Engineer: What surface of the target does the binder cover?

Analyst: A patch of strands, loops and charged helices on a VapC45 PIN like domain-containing protein from Streptomyces. All structures and binding outcomes here are computed predictions, not measurements.

Engineer: The target sequence is: MRGLPPLRLFLDRSTNGDDFVKGVKRLCPDTVSIGERYGVRAAENVGDETWLAETAAEGRICVGADKKILSSSRPTEIAAVLKHRARYLVYANNNLRTVDQLRIFNGLLPDIRELTGTPGPWAYTMSQHGLILTTREELEQRLIRAAERMGMRPQG

The starting design, a 92-residue minibinder, is: QQFLSMRELIRLLKSLGGLSIPGLIIKAAYLYFRQENEKKGASDKAAEAALKVASEVAQQVKEDYSDEETDEDDLELALQFVMRIVEERQRQ

A model of the two together, with the target as the first chain:
Amino acid sequence: MRGLPPLRLFLDRSTNGDDFVKGVKRLCPDTVSIGERYGVRAAENVGDETWLAETAAEGRICVGADKKILSSSRPTEIAAVLKHRARYLVYANNNLRTVDQLRIFNGLLPDIRELTGTPGPWAYTMSQHGLILTTREELEQRLIRAAERMGMRPQG
Amino acid sequence: QQFLSMRELIRLLKSLGGLSIPGLIIKAAYLYFRQENEKKGASDKAAEAALKVASEVAQQVKEDYSDEETDEDDLELALQFVMRIVEERQRQ
């Protein structure tokens, strides 16, 4: 709407299936999947630093279905989200069928459009029940907990 | 009485063992809302109504979290979803 940047999306490796990509583009035409950006085969191996940096520079909000990208079990990925000030939408349920993923996305779309004016880093978990924010501060705490679990002190 | 954070409740319940991930969500939601009712000094009637709604909402939310790889961060998110939905229903 007026006053907010238009919604622009990037669909990560976990949301790169043909039916999902087509469905999201019908709802948000300015959407690029990782397979479209780098080619289907190269997309399997492109590093997180590369696509996070490029999507952030383009003002795109990332979408994924692998909630571990925000998990303290994946500190390298959390660090990359923080470093590049990424804005991320991740499904709470890793096992949704495409039709359910699209239904949820469509139901949340008005709320998602309101997020285009909010600078990163942030993450929202998507479910049929709404959006729940994971703040920059919580992402940083997850990174600290991951470092402590590995017997390392985090570098501030 | 000592009040526990969502994360502390989750850790306590995990330490006791015997609960599946969905069962843990149900029990943690119940205990969390019982605790919140005590903090507020809710009447017996208000506390009972709130716990019924929280239990119903937790039954819905647990469907997203049956994966064995669900960790404490995910469980806290699940409880946050329960709390948000309950709060929305109470404002209606």

Each step mutates the incumbent, the best design so far. What about D73Y/F81E? In binder helix 4, Asp73 bonds to target Ser72, Arg142 and Arg145, while Phe81 lies against the strands around target Ile132.

Analyst: The model finds binding far less likely, with no reliable pose. Losing salt bridges or burying a charge could each explain it.

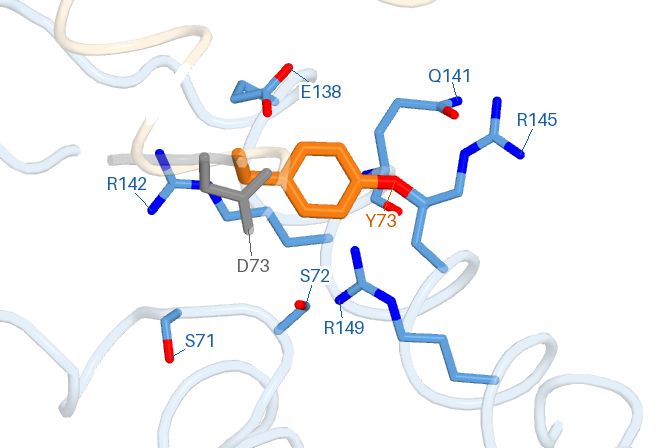
D73Y near target Ser72, Arg142 and Arg145, with old side chains gray, new ones orange and target residues blue. Dashes in these pictures mark polar contacts in a single prediction; the text goes by what most predictions agree on, which may be fewer bonds.

Engineer: And E69D? Binder loop residue Glu69 forms a salt bridge with target Lys68.

Analyst: This is more likely to bind, by the model, and becomes the incumbent. Asp69 keeps the bridge, packs against Lys68 and hydrogen-bonds to target Asn94. The shorter acid apparently fits both partners.

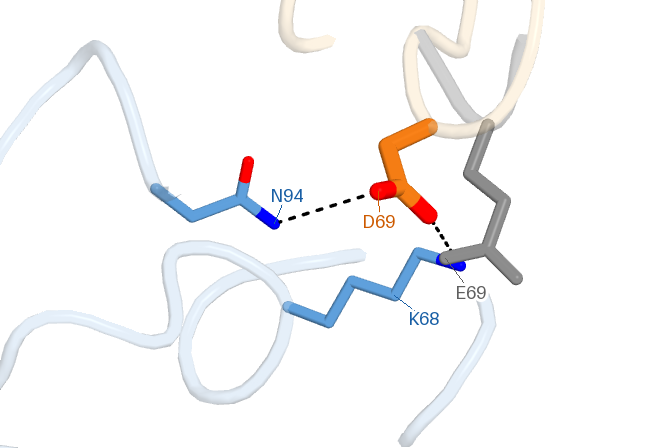
E69D with target Lys68 and Asn94.

Engineer: D71I/D73S removes two binder acids: loop residue Asp71, hydrogen-bonded to target Ser71, and Asp73, paired with the target arginines.

Analyst: Predicted binding becomes much less likely, and no dependable pose emerges. This polar patch probably needs at least one of them.

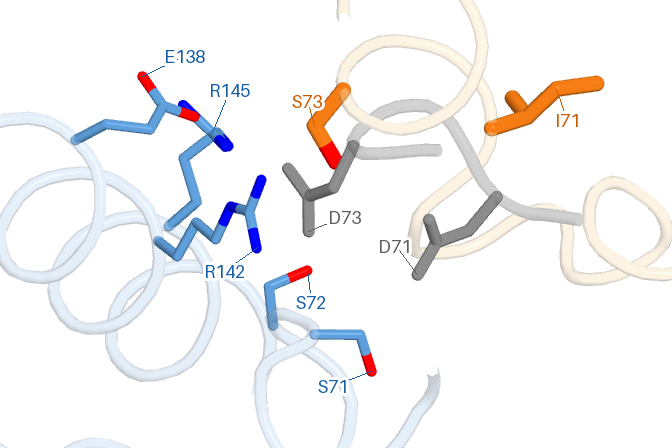
D71I/D73S near target Ser71, Ser72 and Arg142.

Engineer: R7A? Arg7, in binder helix 1, bridges to target Glu138 and rests against Arg145.

Analyst: The design is less likely to bind, by the model. Ala7 makes no lasting contact, so arginine's reach seems worth the nearby positive charge.

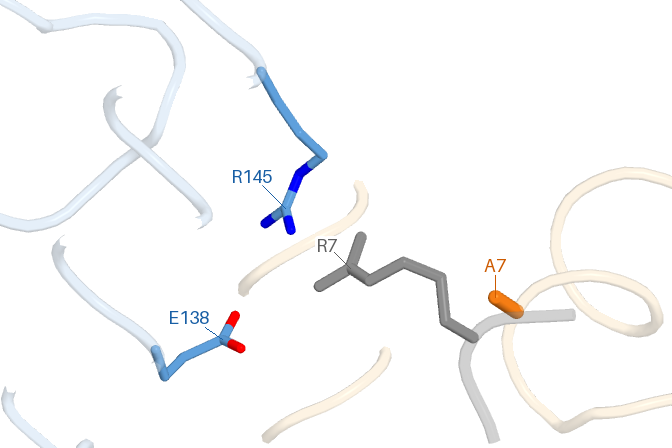
R7A with target Glu138 and Arg145.

Engineer: How about I85L, where binder helix 4 touches target His129?

Analyst: The predicted chance of binding holds level, so Ile85 stays. Leucine makes the same contact, suggesting either shape serves.

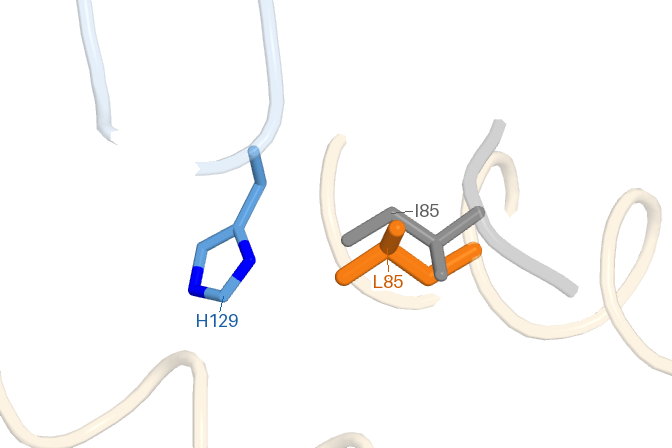
I85L beside target His129.

Engineer: D71E/F81L lengthens the binder acid at target Ser71 and replaces the ring lying over Thr125, Ser127 and Ile132.

Analyst: By the model, binding is far less likely, and the pose is uncertain. Glutamate may overshoot the serine, or leucine may fit poorly.

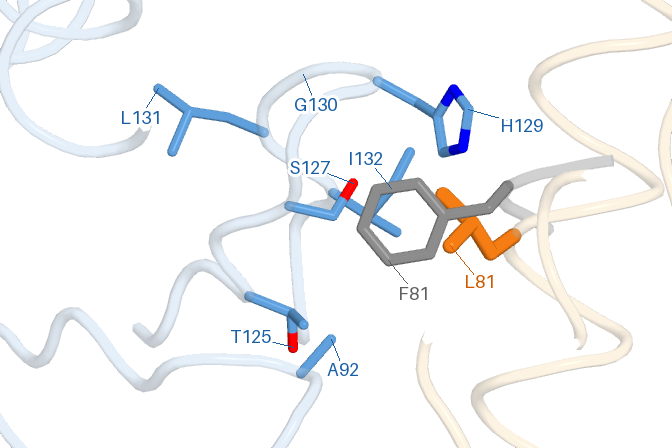
F81L near target Thr125, Ser127 and Ile132.

Engineer: What of R84Y? Binder Arg84, in helix 4, hydrogen-bonds to target Leu131's backbone and leans on Ile132.

Analyst: It is less likely to bind, the model says. Tyr84 retains the packing but loses the hydrogen bond, which probably calls for a long, flexible donor.

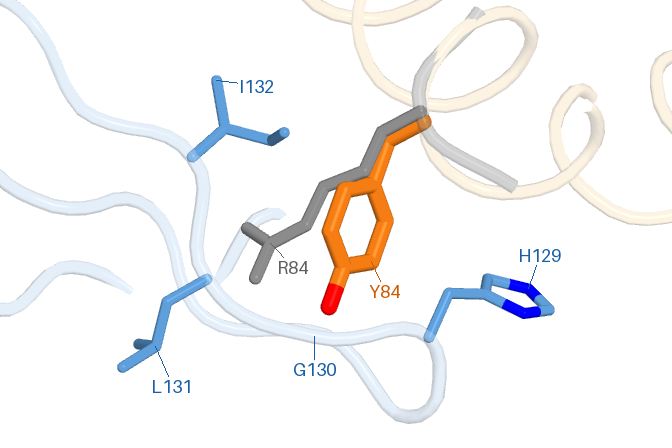
R84Y beside target Leu131 and Ile132.

Engineer: Q80K/F81M/R84K changes three helix 4 residues that all touch target Ile132, with Arg84 also bonding to Leu131.

Analyst: The model rates this more likely to bind, making it the incumbent. All three still touch Ile132, and Lys84 preserves the backbone bond. Met81 leaves target Thr125 and Ser127, while binder Gln60 and Val61 gain His129 and Glu63 gains Asn93. Helix 3 may settle closer, but no single mutation can take credit.

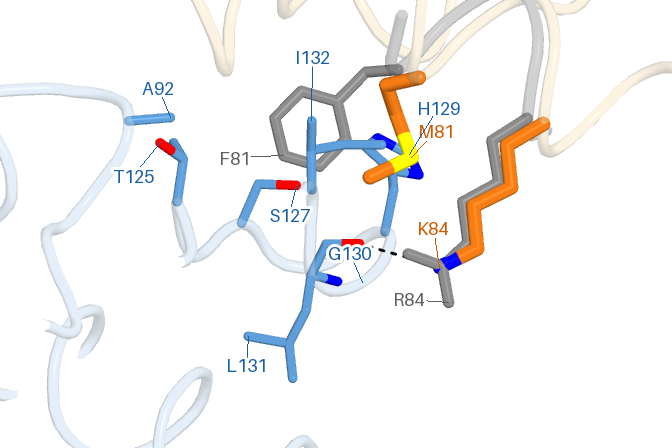
F81M and R84K near target His129, Leu131 and Ile132.

Engineer: D74E/M81L? In binder helix 4, Asp74 pairs with target Lys67, and Met81 covers His129, Gly130 and Ile132.

Analyst: Binding becomes far less likely in the prediction, although Glu74 bridges to both target Lys67 and Lys68. Leu81 loses Gly130, and binder helix 3 loses contacts with Gln128 and His129. An extra salt bridge apparently cannot offset poorer seating.

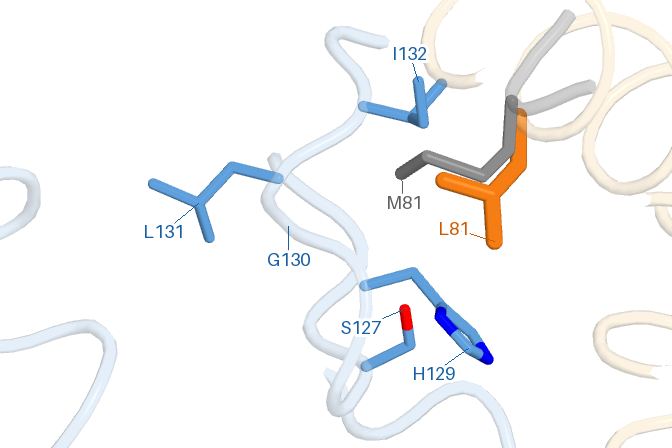
M81L near target His129, Gly130 and Ile132.

Engineer: Consider Y65F/D67H/I85L. Binder Tyr65, in helix 3, hydrogen-bonds to target Ser127; loop residue Asp67 bonds to target Lys67 and Asn94's backbone; Ile85 touches His129.

Analyst: That is much less likely to bind, by the model. Phe65 loses the serine bond, and His67 loses the salt bridge, bonding instead to target Ala92's backbone. I85L was neutral alone, so these polar losses are the likelier cause.

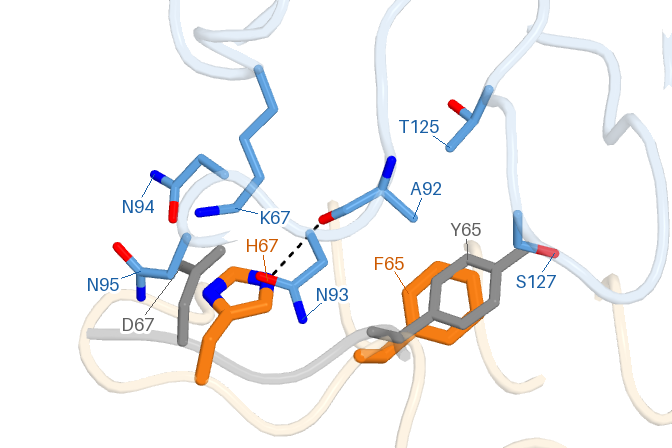
Y65F and D67H near target Lys67, Ala92, Asn94 and Ser127.

Engineer: L77R/K84S? In binder helix 4, Leu77 sits on target Thr125 and Ile132, and Lys84 bonds to Leu131.

Analyst: The modelled likelihood of binding falls steeply, leaving no trustworthy pose. Arginine may be unwelcome on that largely nonpolar spot, and serine is probably too short to reach Leu131.

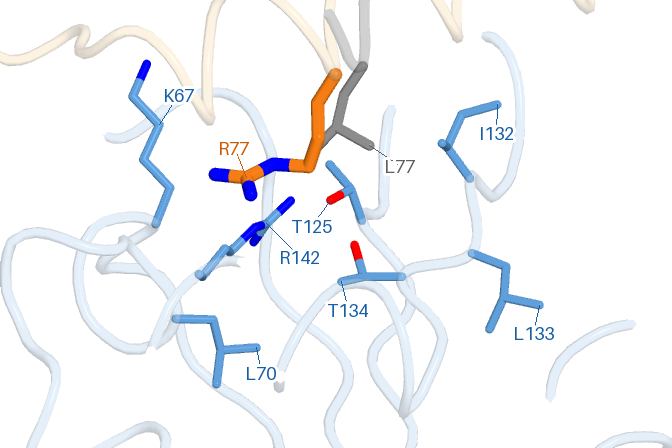
L77R near target Thr125 and Ile132.

Engineer: And R7P/M83L? Binder Arg7 now merely lies near target Arg145, and Met83, in helix 4, has no regular partner.

Analyst: The model makes this far less likely to bind. Neither new residue holds a contact, and binder helix 3 loses bonds to target His129 and Asn93. Proline may distort helix 1, though the mutations' effects cannot be separated.

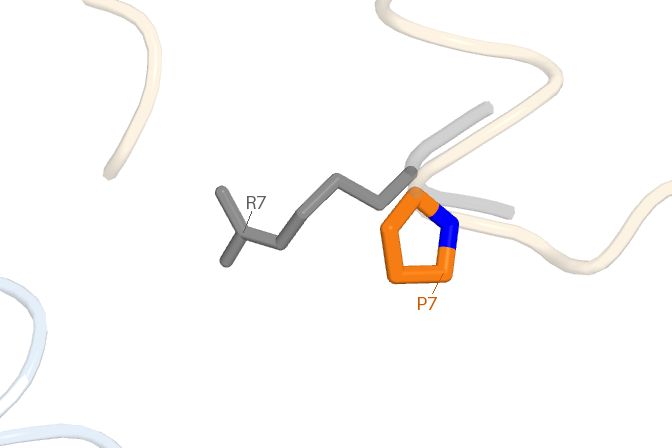
R7P, with the old binder laid onto the new pose.

Engineer: D67Y alone replaces the binder acid holding target Lys67 and Asn94.

Analyst: Binding is less likely, by the model. Tyr67 only grazes the lysine and the pose shifts, suggesting the aspartate anchors this loop.

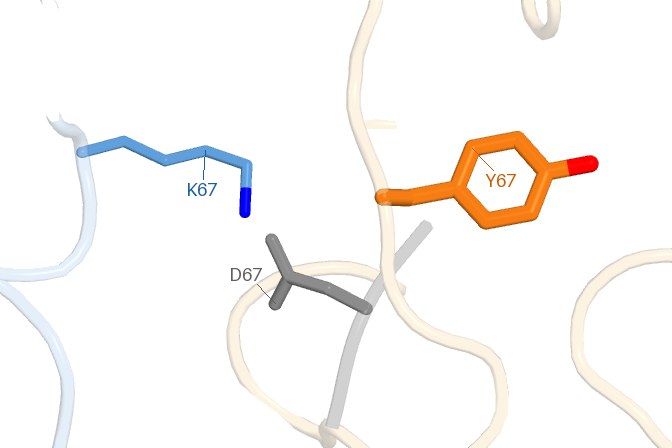
D67Y beside target Lys67.

Engineer: L77V/M81A shrinks two binder residues on target Ile132; Leu77 also touches Thr125, and Met81 His129 and Gly130.

Analyst: This pair is predicted more likely to bind and gives the new incumbent. Val77 keeps both contacts, Ala81 keeps only Ile132, and binder Lys80 gains bonds to target Glu138 and Leu133's backbone. Less bulk may let helix 4 settle into reach.

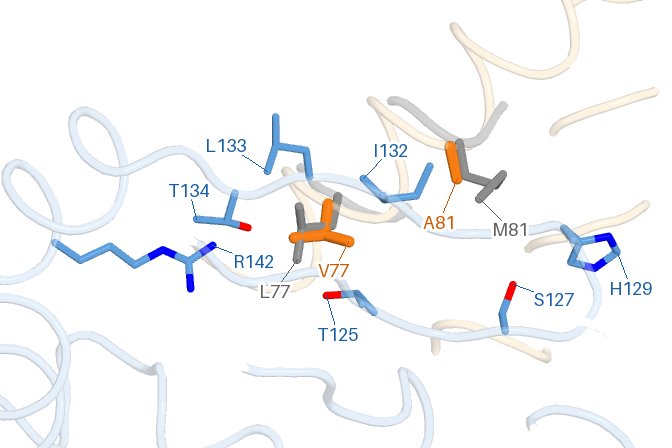
L77V/M81A near target Thr125, His129 and Ile132.

Engineer: R7Q/S66D/T70N? Binder Arg7 rests on target Arg145; in the loop, Ser66's backbone bonds to target Asn93, and Thr70 bonds to Lys67.

Analyst: The model judges binding much less likely. Gln7 and Asn70 keep those partners, but Asp66 loses its own, and binder Tyr65 releases target Ser127. A disturbed loop is one possible cause.

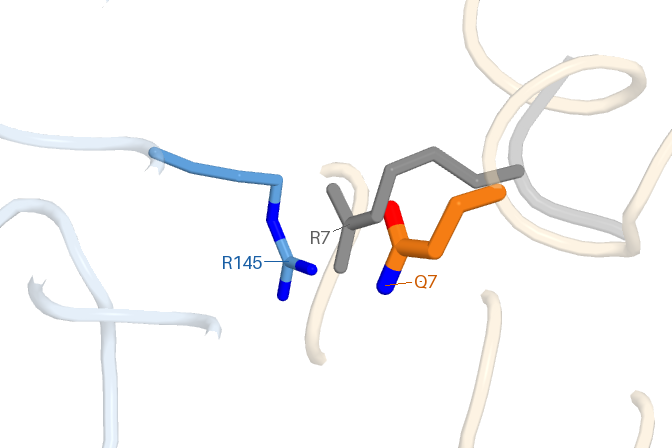
R7Q beside target Arg145.

Engineer: What about Q60L? Gln60, in binder helix 3, just brushes target His129.

Analyst: It is about as likely to bind, by the model, and is not kept. Leu60 packs against the histidine, but that seems to add little.

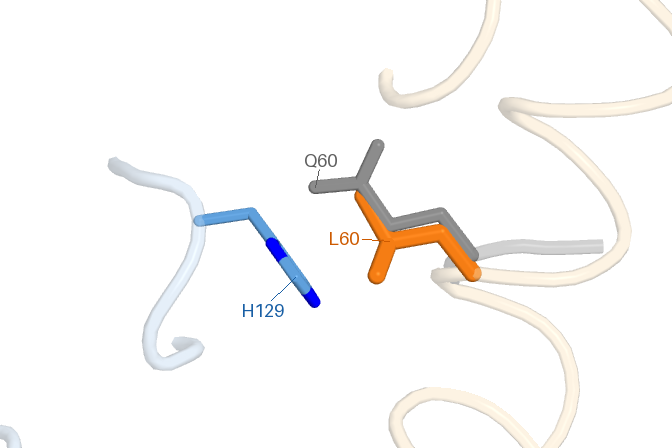
Q60L beside target His129.

Engineer: V61L/D64F/K80E? In binder helix 3, Val61 touches target His129, and Asp64 hydrogen-bonds to Gln128 and His129. Lys80 holds target Leu133 and Glu138.

Analyst: Binding is far less likely, according to the model. Leu61 loses contact, Phe64 moves to target Ala92, and Glu80 hardly reaches Ile132. Lost hydrogen bonds and an acid near Glu138 could both contribute.

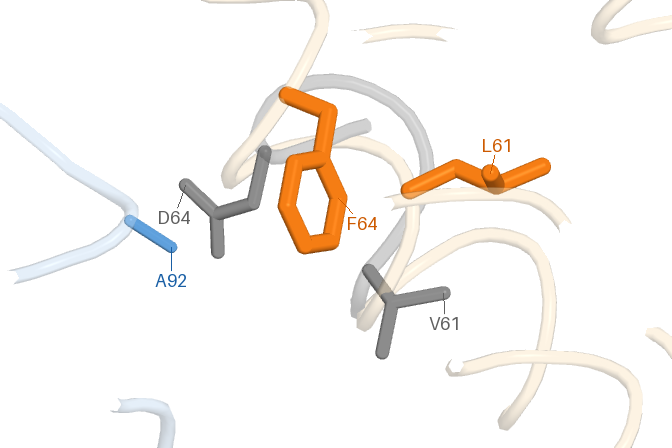
V61L and D64F near target Ala92, with the old binder laid onto the new pose.

Engineer: And E72D? Glu72, in binder helix 4, has no persistent target contact.

Analyst: The predicted chance of binding is essentially unchanged, so Glu72 remains. Asp72 finds no steady partner either, which probably explains it.

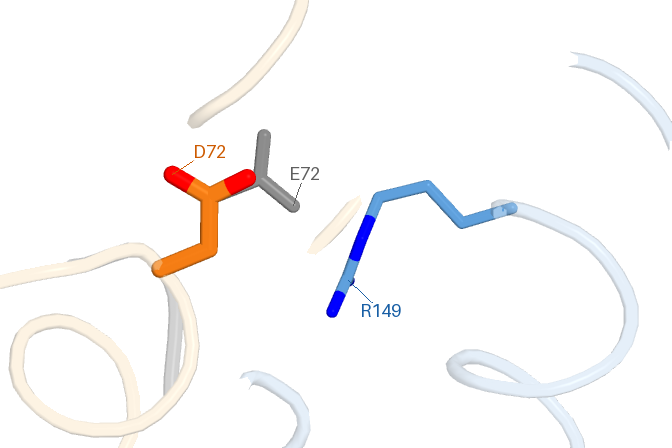
E72D near target Arg149.

Engineer: Which design is best overall?

Analyst: The one carrying E69D/L77V/Q80K/F81A/R84K. By the model, it is far more likely to bind than the start, with a confidently predicted interface. Its sequence is: QQFLSMRELIRLLKSLGGLSIPGLIIKAAYLYFRQENEKKGASDKAAEAALKVASEVAQQVKEDYSDEDTDEDDLEVALKAVMKIVEERQRQ

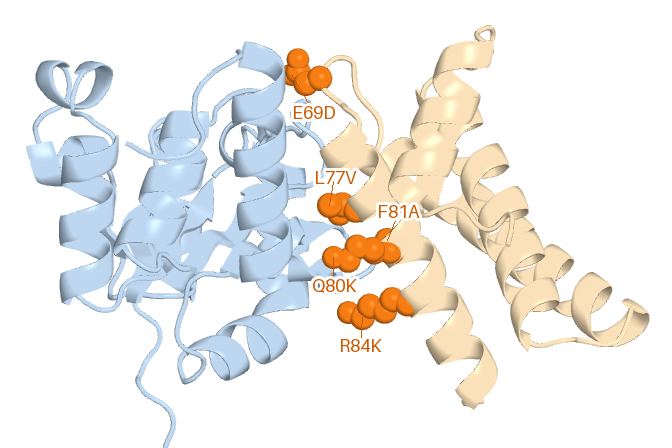
The final complex, with the target pale blue, the binder pale orange and side chains that differ from the start as orange spheres.

Engineer: So what does this target want from a binder?

Analyst: Over target Ile132, the predictions favor small nonpolar residues, binder Val77 and Ala81 together, flanked by long donors: Lys80 for target Leu133 and Glu138, and Lys84 for Leu131. They favor short acids at binder 67 and 69, facing target Lys67 and Lys68, and arginine over alanine at 7. On evidence from combined mutations only, they also favor keeping binder Asp71, Asp73 and Asp74 by the target's serines and basic residues, and Asp64 and Tyr65 for hydrogen bonds to Gln128, His129 and Ser127.

Binder positions 60, 72 and 85 tolerate the swaps tried. The predictions argue against tyrosine at 67 or 84 and, less certainly, against leucine at 81, charges at 77 or 81, an acid at 80 and proline in helix 1.